# Shaping a minibinder for a bacterial DUF5615 domain-containing protein

The binder covers a largely hydrophobic surface of this DUF5615 domain-containing protein, formed by a helix, an acidic loop and the strand leading to the C-terminus.

Target: MSVSFLADENFRGYITRRLVADDVDIVRAQDVGLYAEPDPVVLRWAAEEGRVTLSHDFGTLPHYAYERARTGLAMPGVVMVPQSIPAGQAISDIHLLSECSLEGEFEGQVLYLPL

Starting binder, 77 residues: NFAFLAKLNNPKLRRIGFKSRLYLKTGKGDPSELKEMVKEVLSEKDEIKKIFKESGASDEDFEEFMKLVEKVKKKLQ

Here is the predicted structure of the unmutated complex.
């Protein structure tokens, strides 16, 4: 099965809408009861749902993702997307991730765009 | 810049380009799969160039794709 995603609450909505229009499975944190929740709560939810997290938060999210992996907790993956990246490049990279990767392939990993 | 991969009208080539780029960027990938992908690309070079042209990709895009695959081949050795 292809990779599915969770977009954290600050993830650019235009990117999410374009990917959903192309049948990429993304849910938004604000739509699943994660509005304003701290990174550890978001990552725990993502792990329970088997979703890779999409985020612009280079400051804190990688630390908590690596902490989950280091302590043996499930961490399906995190994709760090710079705010400065052209939206089209982020869209095409994430679409390729979804198309070309299997569920679980990014366990314990933090990937940094652009690819 | 590998944004052209998404434009290719061939899912196999999109996957090959993606897996090659990911491998070079992260070291992630199955060596046996990567070796087969390299072998296939190098054996079908003319057909792949034709697919790039039909997808609206430039000659430069094709050359970048071939360089990408050659780098994977080198790293696998």
């Amino acid at each position: 099965m292809s990779v599915s995603f969770l977009a954290d609450e600050n993830f650019r909505g235009y990117i999410t809408r374009r990917l959903v229009a192309d049948d990429v499975d993304i849910v938004r944190a604000q739509d699943v009861g994660l509005y304003a929740e701290p990174d550890p709560v978001v990552l725990r939810w993502a792990a329970e749902e088997g979703r890779v997290t999409l985020s612009h938060d280079f400051g804190t999210l990688p630390h908590y993702a690596y902490e989950r992996a280091r302590t043996g907790l499930a961490m399906p993956g995190v994709v760090m997307v710079p705010q400065s990246i052209p939206a089209g490049q982020a869209i095409s990279d994430i679409h390729l991730l979804s198309e070309c990767s299997l569920e679980g392939e990014f366990e314990g990993q933090v990937l940094y765009l652009p690819l | 810049n590998f944004a052209f991969l998404a434009k290719l009208n061939n899912p196999k080539l999109r996957r090959i380009g993606f897996k090659s780029r990911l491998y070079l960027k992260t070291g992630k990938g199955d060596p046996s799969e990567l070796k087969e992908m390299v072998k296939e690309v190098l054996s079908e070079k003319d057909e792949i160039k034709k697919i790039f042209k039909e997808s609206g990709a430039s000659d430069e895009d094709f050359e970048e794709f071939m360089k990408l695959v050659e780098k994977v081949k080198k790293k696998l050795q």

Every structure here, and every gain, loss or tie, is a computational estimate rather than a measurement. Each candidate mutates the running best, initially the starting binder, and is compared with it.

## 1. K25L, T26W, K28A

Binder K25, in helix 2, hydrogen-bonds to the backbone of target Y112 and P114 and touches L115. Its neighbor T26 grazes target L111, and the loop residue K28 meets Q109. What if all three become hydrophobic?

Prediction: Binding is greatly reduced, with no reliable pose. Leucine cannot make K25's hydrogen bonds, which may contribute.

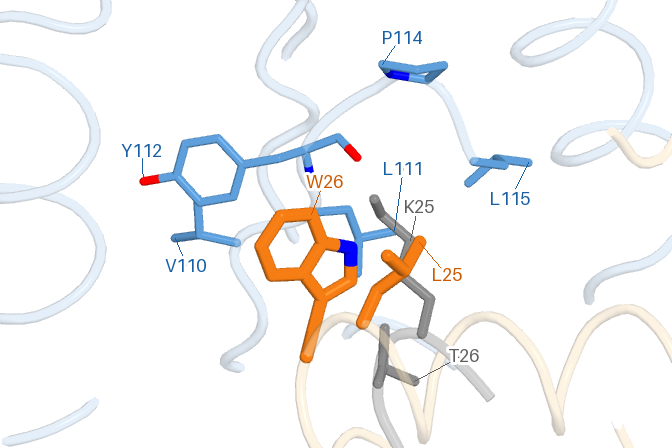
K25L and T26W near target L111, Y112, P114 and L115, with old side chains gray, new ones orange and target residues blue. Only one of the repeated predictions is pictured each time, with dashes for its possible hydrogen bonds; the text goes by what most predictions agree on, which may be fewer bonds.

## 2. L5F, A6L, R15A

In helix 1, binder L5 rests against target L96 and A6 brushes S92; in helix 2, R15 touches C100. Does enlarging the first two while trimming the third help?

Prediction: This is a far poorer predicted binder. Its placement is uncertain, leaving the cause open.

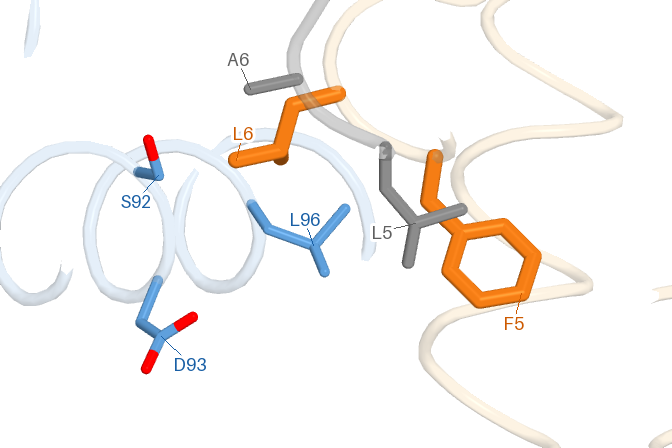
A6L and L5F beside target S92, D93 and L96.

## 3. R14E, R21A, L22I

Along helix 2, binder R14 touches target L96 and forms a salt bridge with E99. R21 contacts L115 and hydrogen-bonds to its backbone, while L22 skims F106 and L111. How do these replacements fare?

Prediction: The set is computed to be strongly unfavorable. No dependable complex emerges, though repulsion between binder E14 and target E99 is a plausible factor.

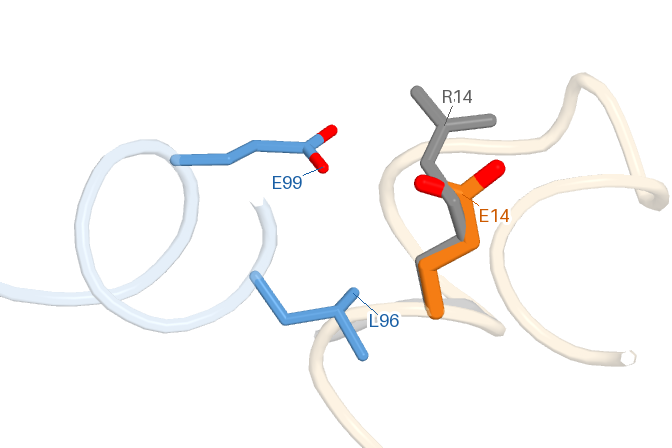
R14E laid onto the earlier pose, near target L96 and E99.

## 4. R14K, R15A, R21Y

These binder arginines reach target L96 and E99, C100, and L115, respectively. What happens when only position 14 stays positive?

Prediction: The candidate underperforms badly in silico and has no convincing pose. R15A has now appeared in two large setbacks, but never alone.

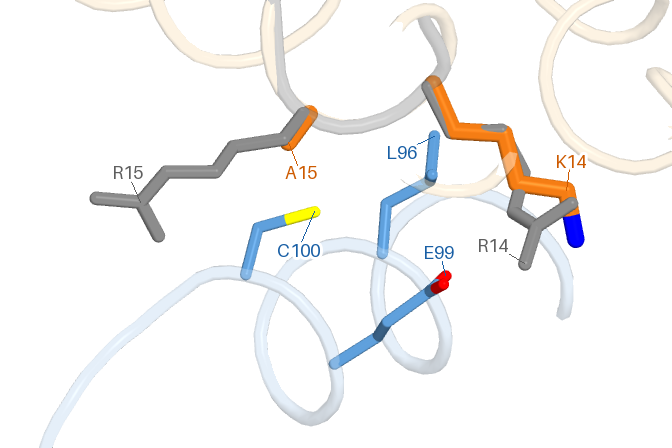
R14K and R15A laid onto the earlier pose, near target L96, E99 and C100.

## 5. R14K, R21L, K25Y

Binder R14 pairs with target E99, while R21 and K25 hydrogen-bond to the backbone near the target's C-terminus. Can lysine, leucine and tyrosine stand in?

Prediction: Modelled binding falls sharply, and the docking is unresolved. Removing both backbone-binding side chains may leave that end poorly anchored.

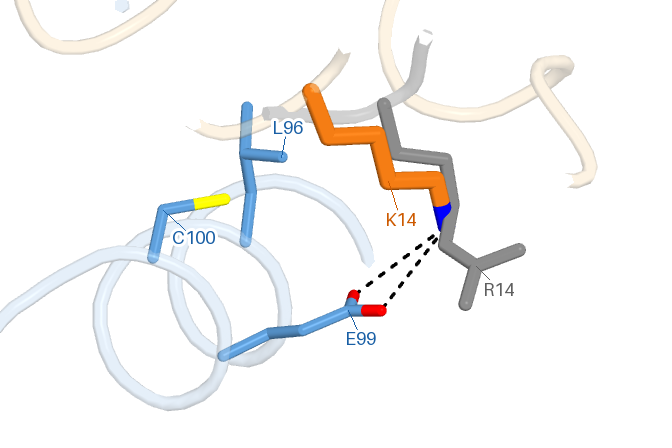
R14K beside target L96, E99 and C100.

## 6. F18I, K25V, K28Y

Binder F18, midway along helix 2, nestles among target L96, L97, C100 and L115. K25 bonds to the target's backbone, and K28 meets Q109. What do two branched side chains and a tyrosine bring?

Prediction: A much poorer predicted binder results, without a trustworthy pose. Isoleucine may underfill F18's site, and β-branched residues suit helices less well.

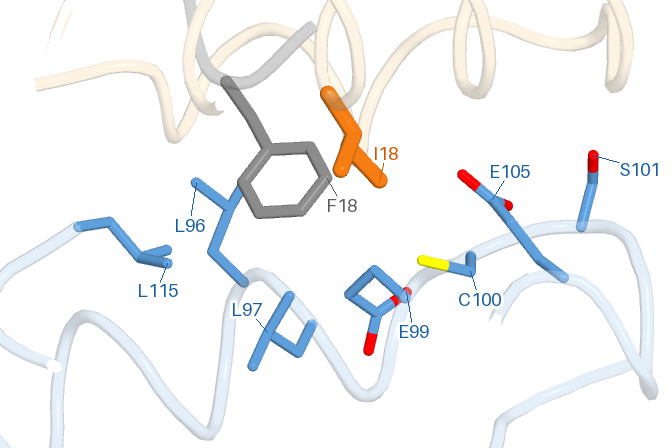
F18I among target L96, L97, C100 and L115.

## 7. S20M, S55N, K67E

These binder positions, in helices 2, 3 and 4, make no lasting contact with the target. Does changing them matter?

Prediction: Computed binding is reduced. The new residues also stay clear of the target, so contacts do not explain the decline.

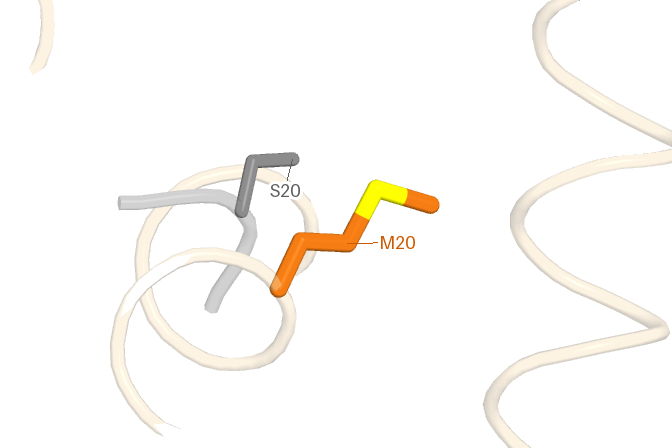
S20M, with no target residue close enough to draw.

## 8. K19E, L22Y, K28N

Binder K19, in helix 2, forms a salt bridge with target E105. L22 lightly touches F106 and L111, and K28 lies against Q109. What follows from changing all three?

Prediction: The combination underperforms heavily in silico, with no clear binding position. Placing glutamate opposite target E105 probably costs something.

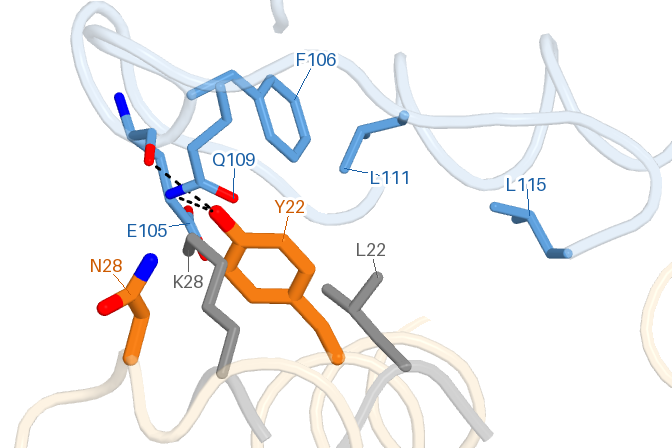
L22Y and K28N near target E105, F106, Q109 and L111.

## 9. A6L, F18L, K19Y

Binder A6 just reaches target S92, F18 occupies the hydrophobic patch around L96, and K19 pairs with E105. How do two leucines and a tyrosine compare?

Prediction: Expected binding is much reduced, and the pose is unreliable. Losing F18's broad ring, the salt bridge, or both could account for it.

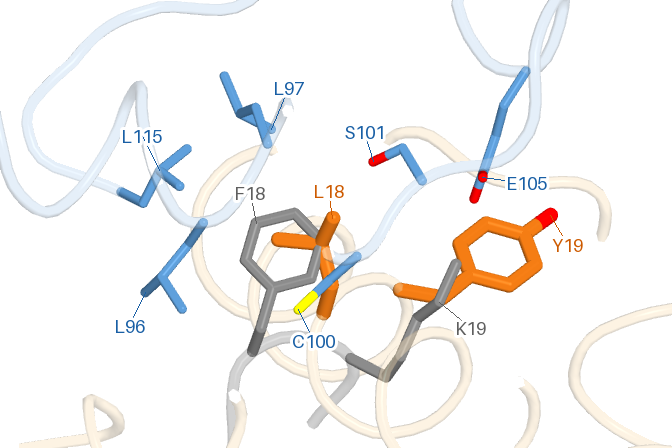
F18L and K19Y near target L96, L97, C100, E105 and L115.

## 10. N1I, K25I, K28N

The binder's terminal N1 grazes target Q89, K25 bonds to the backbone of Y112 and P114, and K28 touches Q109. What is the effect of this trio?

Prediction: It is computed to be highly unfavorable, with no settled arrangement. Every hydrophobic replacement of K25 has accompanied a large loss, suggesting that this site prefers a long, positive hydrogen-bond donor.

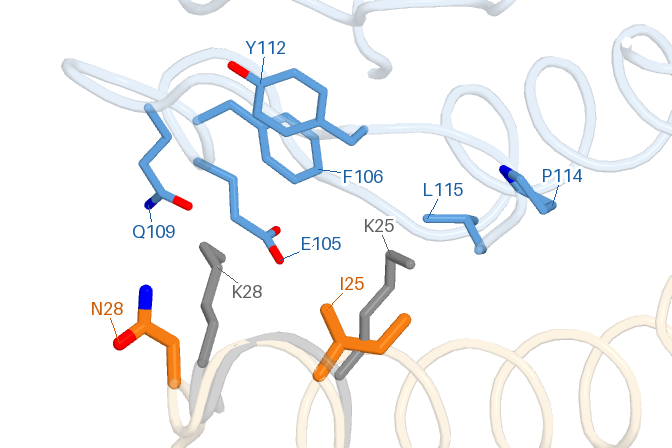
K28N and K25I laid onto the earlier pose, near target Q109, Y112, P114 and L115.

## 11. A6L, R14K, K25R

Binder A6 brushes target S92, R14 meets L96 and E99, and K25 grips the backbone of Y112 and P114. What if alanine grows and the basic residues trade identities?

Prediction: Modelled binding is improved, and this becomes the running best. Binder L6 now lies against target S92, H95 and L96, apparently covering surface that alanine could not reach. K14 keeps the salt bridge and adds C100, R25 retains the P114 hydrogen bond, and L22 settles against F106. A6L and R14K both appeared in earlier setbacks, so context matters.

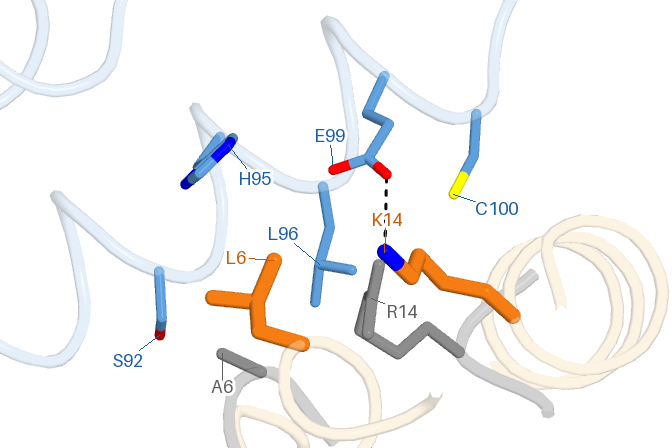
R14K and A6L beside target S92, H95, L96, E99 and C100.

## 12. T26N, I51T, F65Y

Binder T26 has only glancing contact with target L111, while I51 and F65, in helices 3 and 4, have no steady contact. Do more polar side chains suit them?

Prediction: The candidate outperforms the running best in silico and replaces it. Binder N26 touches target L111 and Y112 and hydrogen-bonds to Y112's backbone, while L22 gains L111 and R25 leans on P114. An amide suits exposed strand backbone, making N26 the likeliest contributor, although T51 and Y65 could act indirectly.

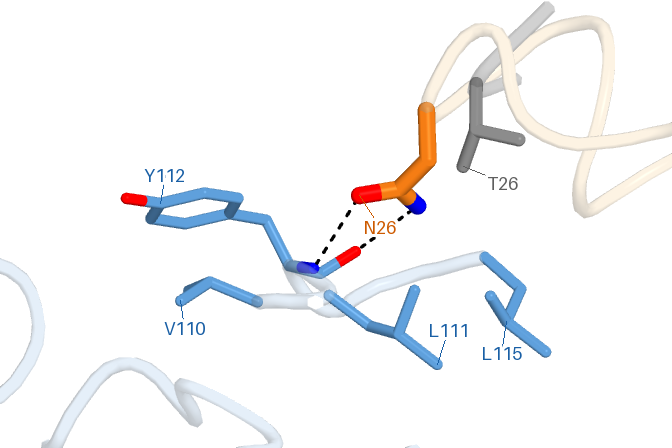
T26N beside target V110, L111, Y112 and L115.

## 13. R21A, K28F, E63K

Binder R21 touches and hydrogen-bonds to target L115, K28 now meets Q109 and L111, and E63 sits off the interface in helix 4. How does this set perform?

Prediction: It gives a far better predicted binder, the new running best. Binder F28 spreads across target E105, F106, Q109 and L111, plausibly burying more hydrophobic surface than lysine. A21 still touches L115, F2 joins it there, and R25 gains Y112. The gain comes despite R21 and R15 losing their backbone hydrogen bonds to target L115 and C100.

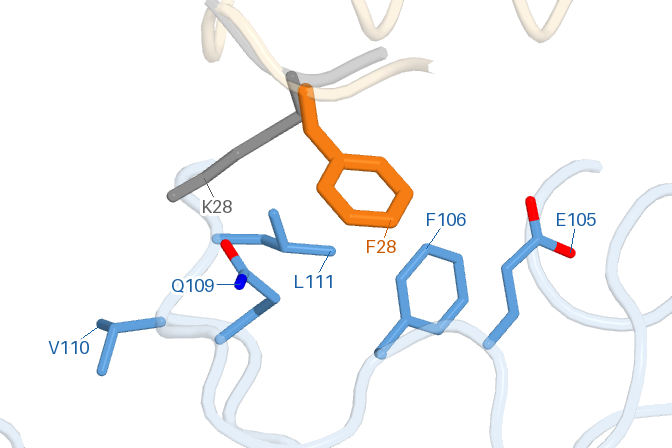
K28F beside target E105, F106, Q109 and L111.

## 14. F2I, L5F, K14R

Binder F2, in the N-terminal loop, touches target L115; L5 meets L96; and K14 spans L96, E99 and C100. Do these conservative mutations make a difference?

Prediction: Computed binding is essentially unchanged, so the running best stays. Binder I2 adds target L96, F5 keeps it, and R14 holds only E99, salt bridge intact. Small gains and losses may cancel.

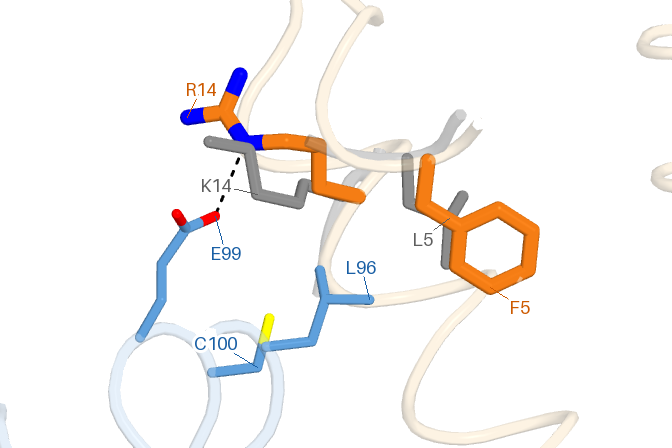
K14R and L5F beside target L96, E99 and C100.

## 15. A21R, R25K, F28K

Binder A21 touches target L115, R25 spans Y112, P114 and L115, and F28 covers the patch around F106. What does restoring the starting residues do?

Prediction: The reversal is computed to be unfavorable and is not kept. Binder R21 regains its hydrogen bond, but K25 retains only target L115, K28 only L111, and F2 loses L115. The restored bond seemingly cannot offset those losses.

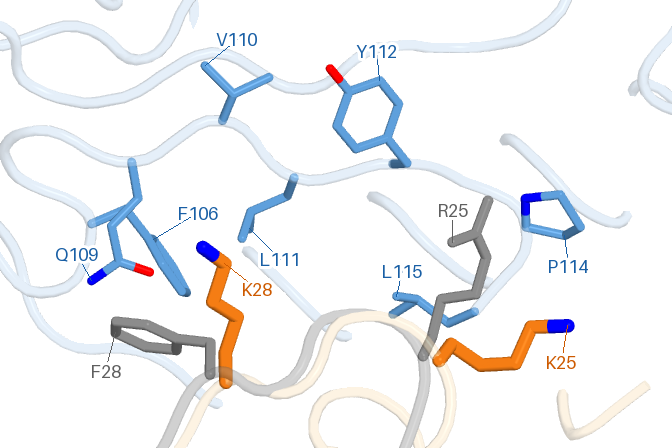
F28K and R25K near target F106, Q109, L111, Y112, P114 and L115.

## 16. N1R, K14V, K19R

Binder N1 skims target Q89 and S92, while K14 and K19 form salt bridges with E99 and E105. What happens with two arginines and a valine?

Prediction: Modelled binding drops steeply, leaving the running best in place. Binder R1 only grazes target S92 and L115, V14 grazes C100, and R19 grazes E105. Both salt bridges vanish, and F18 and A21 lose L115, which probably outweighs new contacts from L6 and R15.

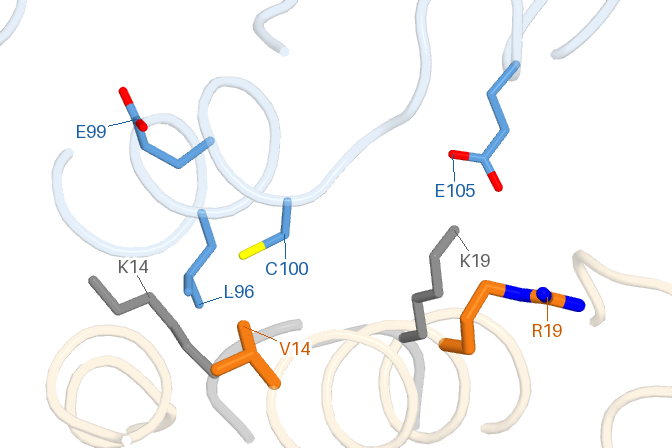
K14V and K19R near target L96, E99, C100 and E105.

## What this target wants

Candidate 13 is the overall best, a far better predicted binder than the start, with a confidently modelled interface. It carries A6L, R14K, R21A, K25R, T26N, K28F, I51T, E63K and F65Y.

Final binder: NFAFLLKLNNPKLKRIGFKSALYLRNGFGDPSELKEMVKEVLSEKDEIKKTFKESGASDEDFKEYMKLVEKVKKKLQ

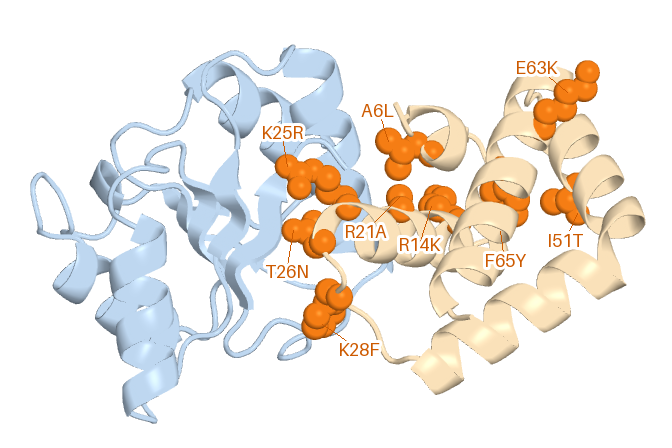
The final complex, with the target pale blue, the binder pale orange and side chains that differ from the start as orange spheres.

Because mutations came in groups, preferences at single positions remain inferences. The predictions favor hydrophobic coverage: binder F18 among target L96, L97, C100 and L115; L5 and L6 on the target helix; and L22 and F28 over F106 and L111. Positions 2 and 5 appear to tolerate other bulky hydrophobic residues, and alanine suffices at 21.

Around that core, they favor lysine or arginine at binder position 14 for target E99, lysine at 19 for E105, R15 against C100, and R25 and N26 donating hydrogen bonds to the backbone of P114 and Y112. They disfavor designs with acidic or uncharged residues at 14 or 19, a smaller side chain at 15 or 18, or a hydrophobic one at 25.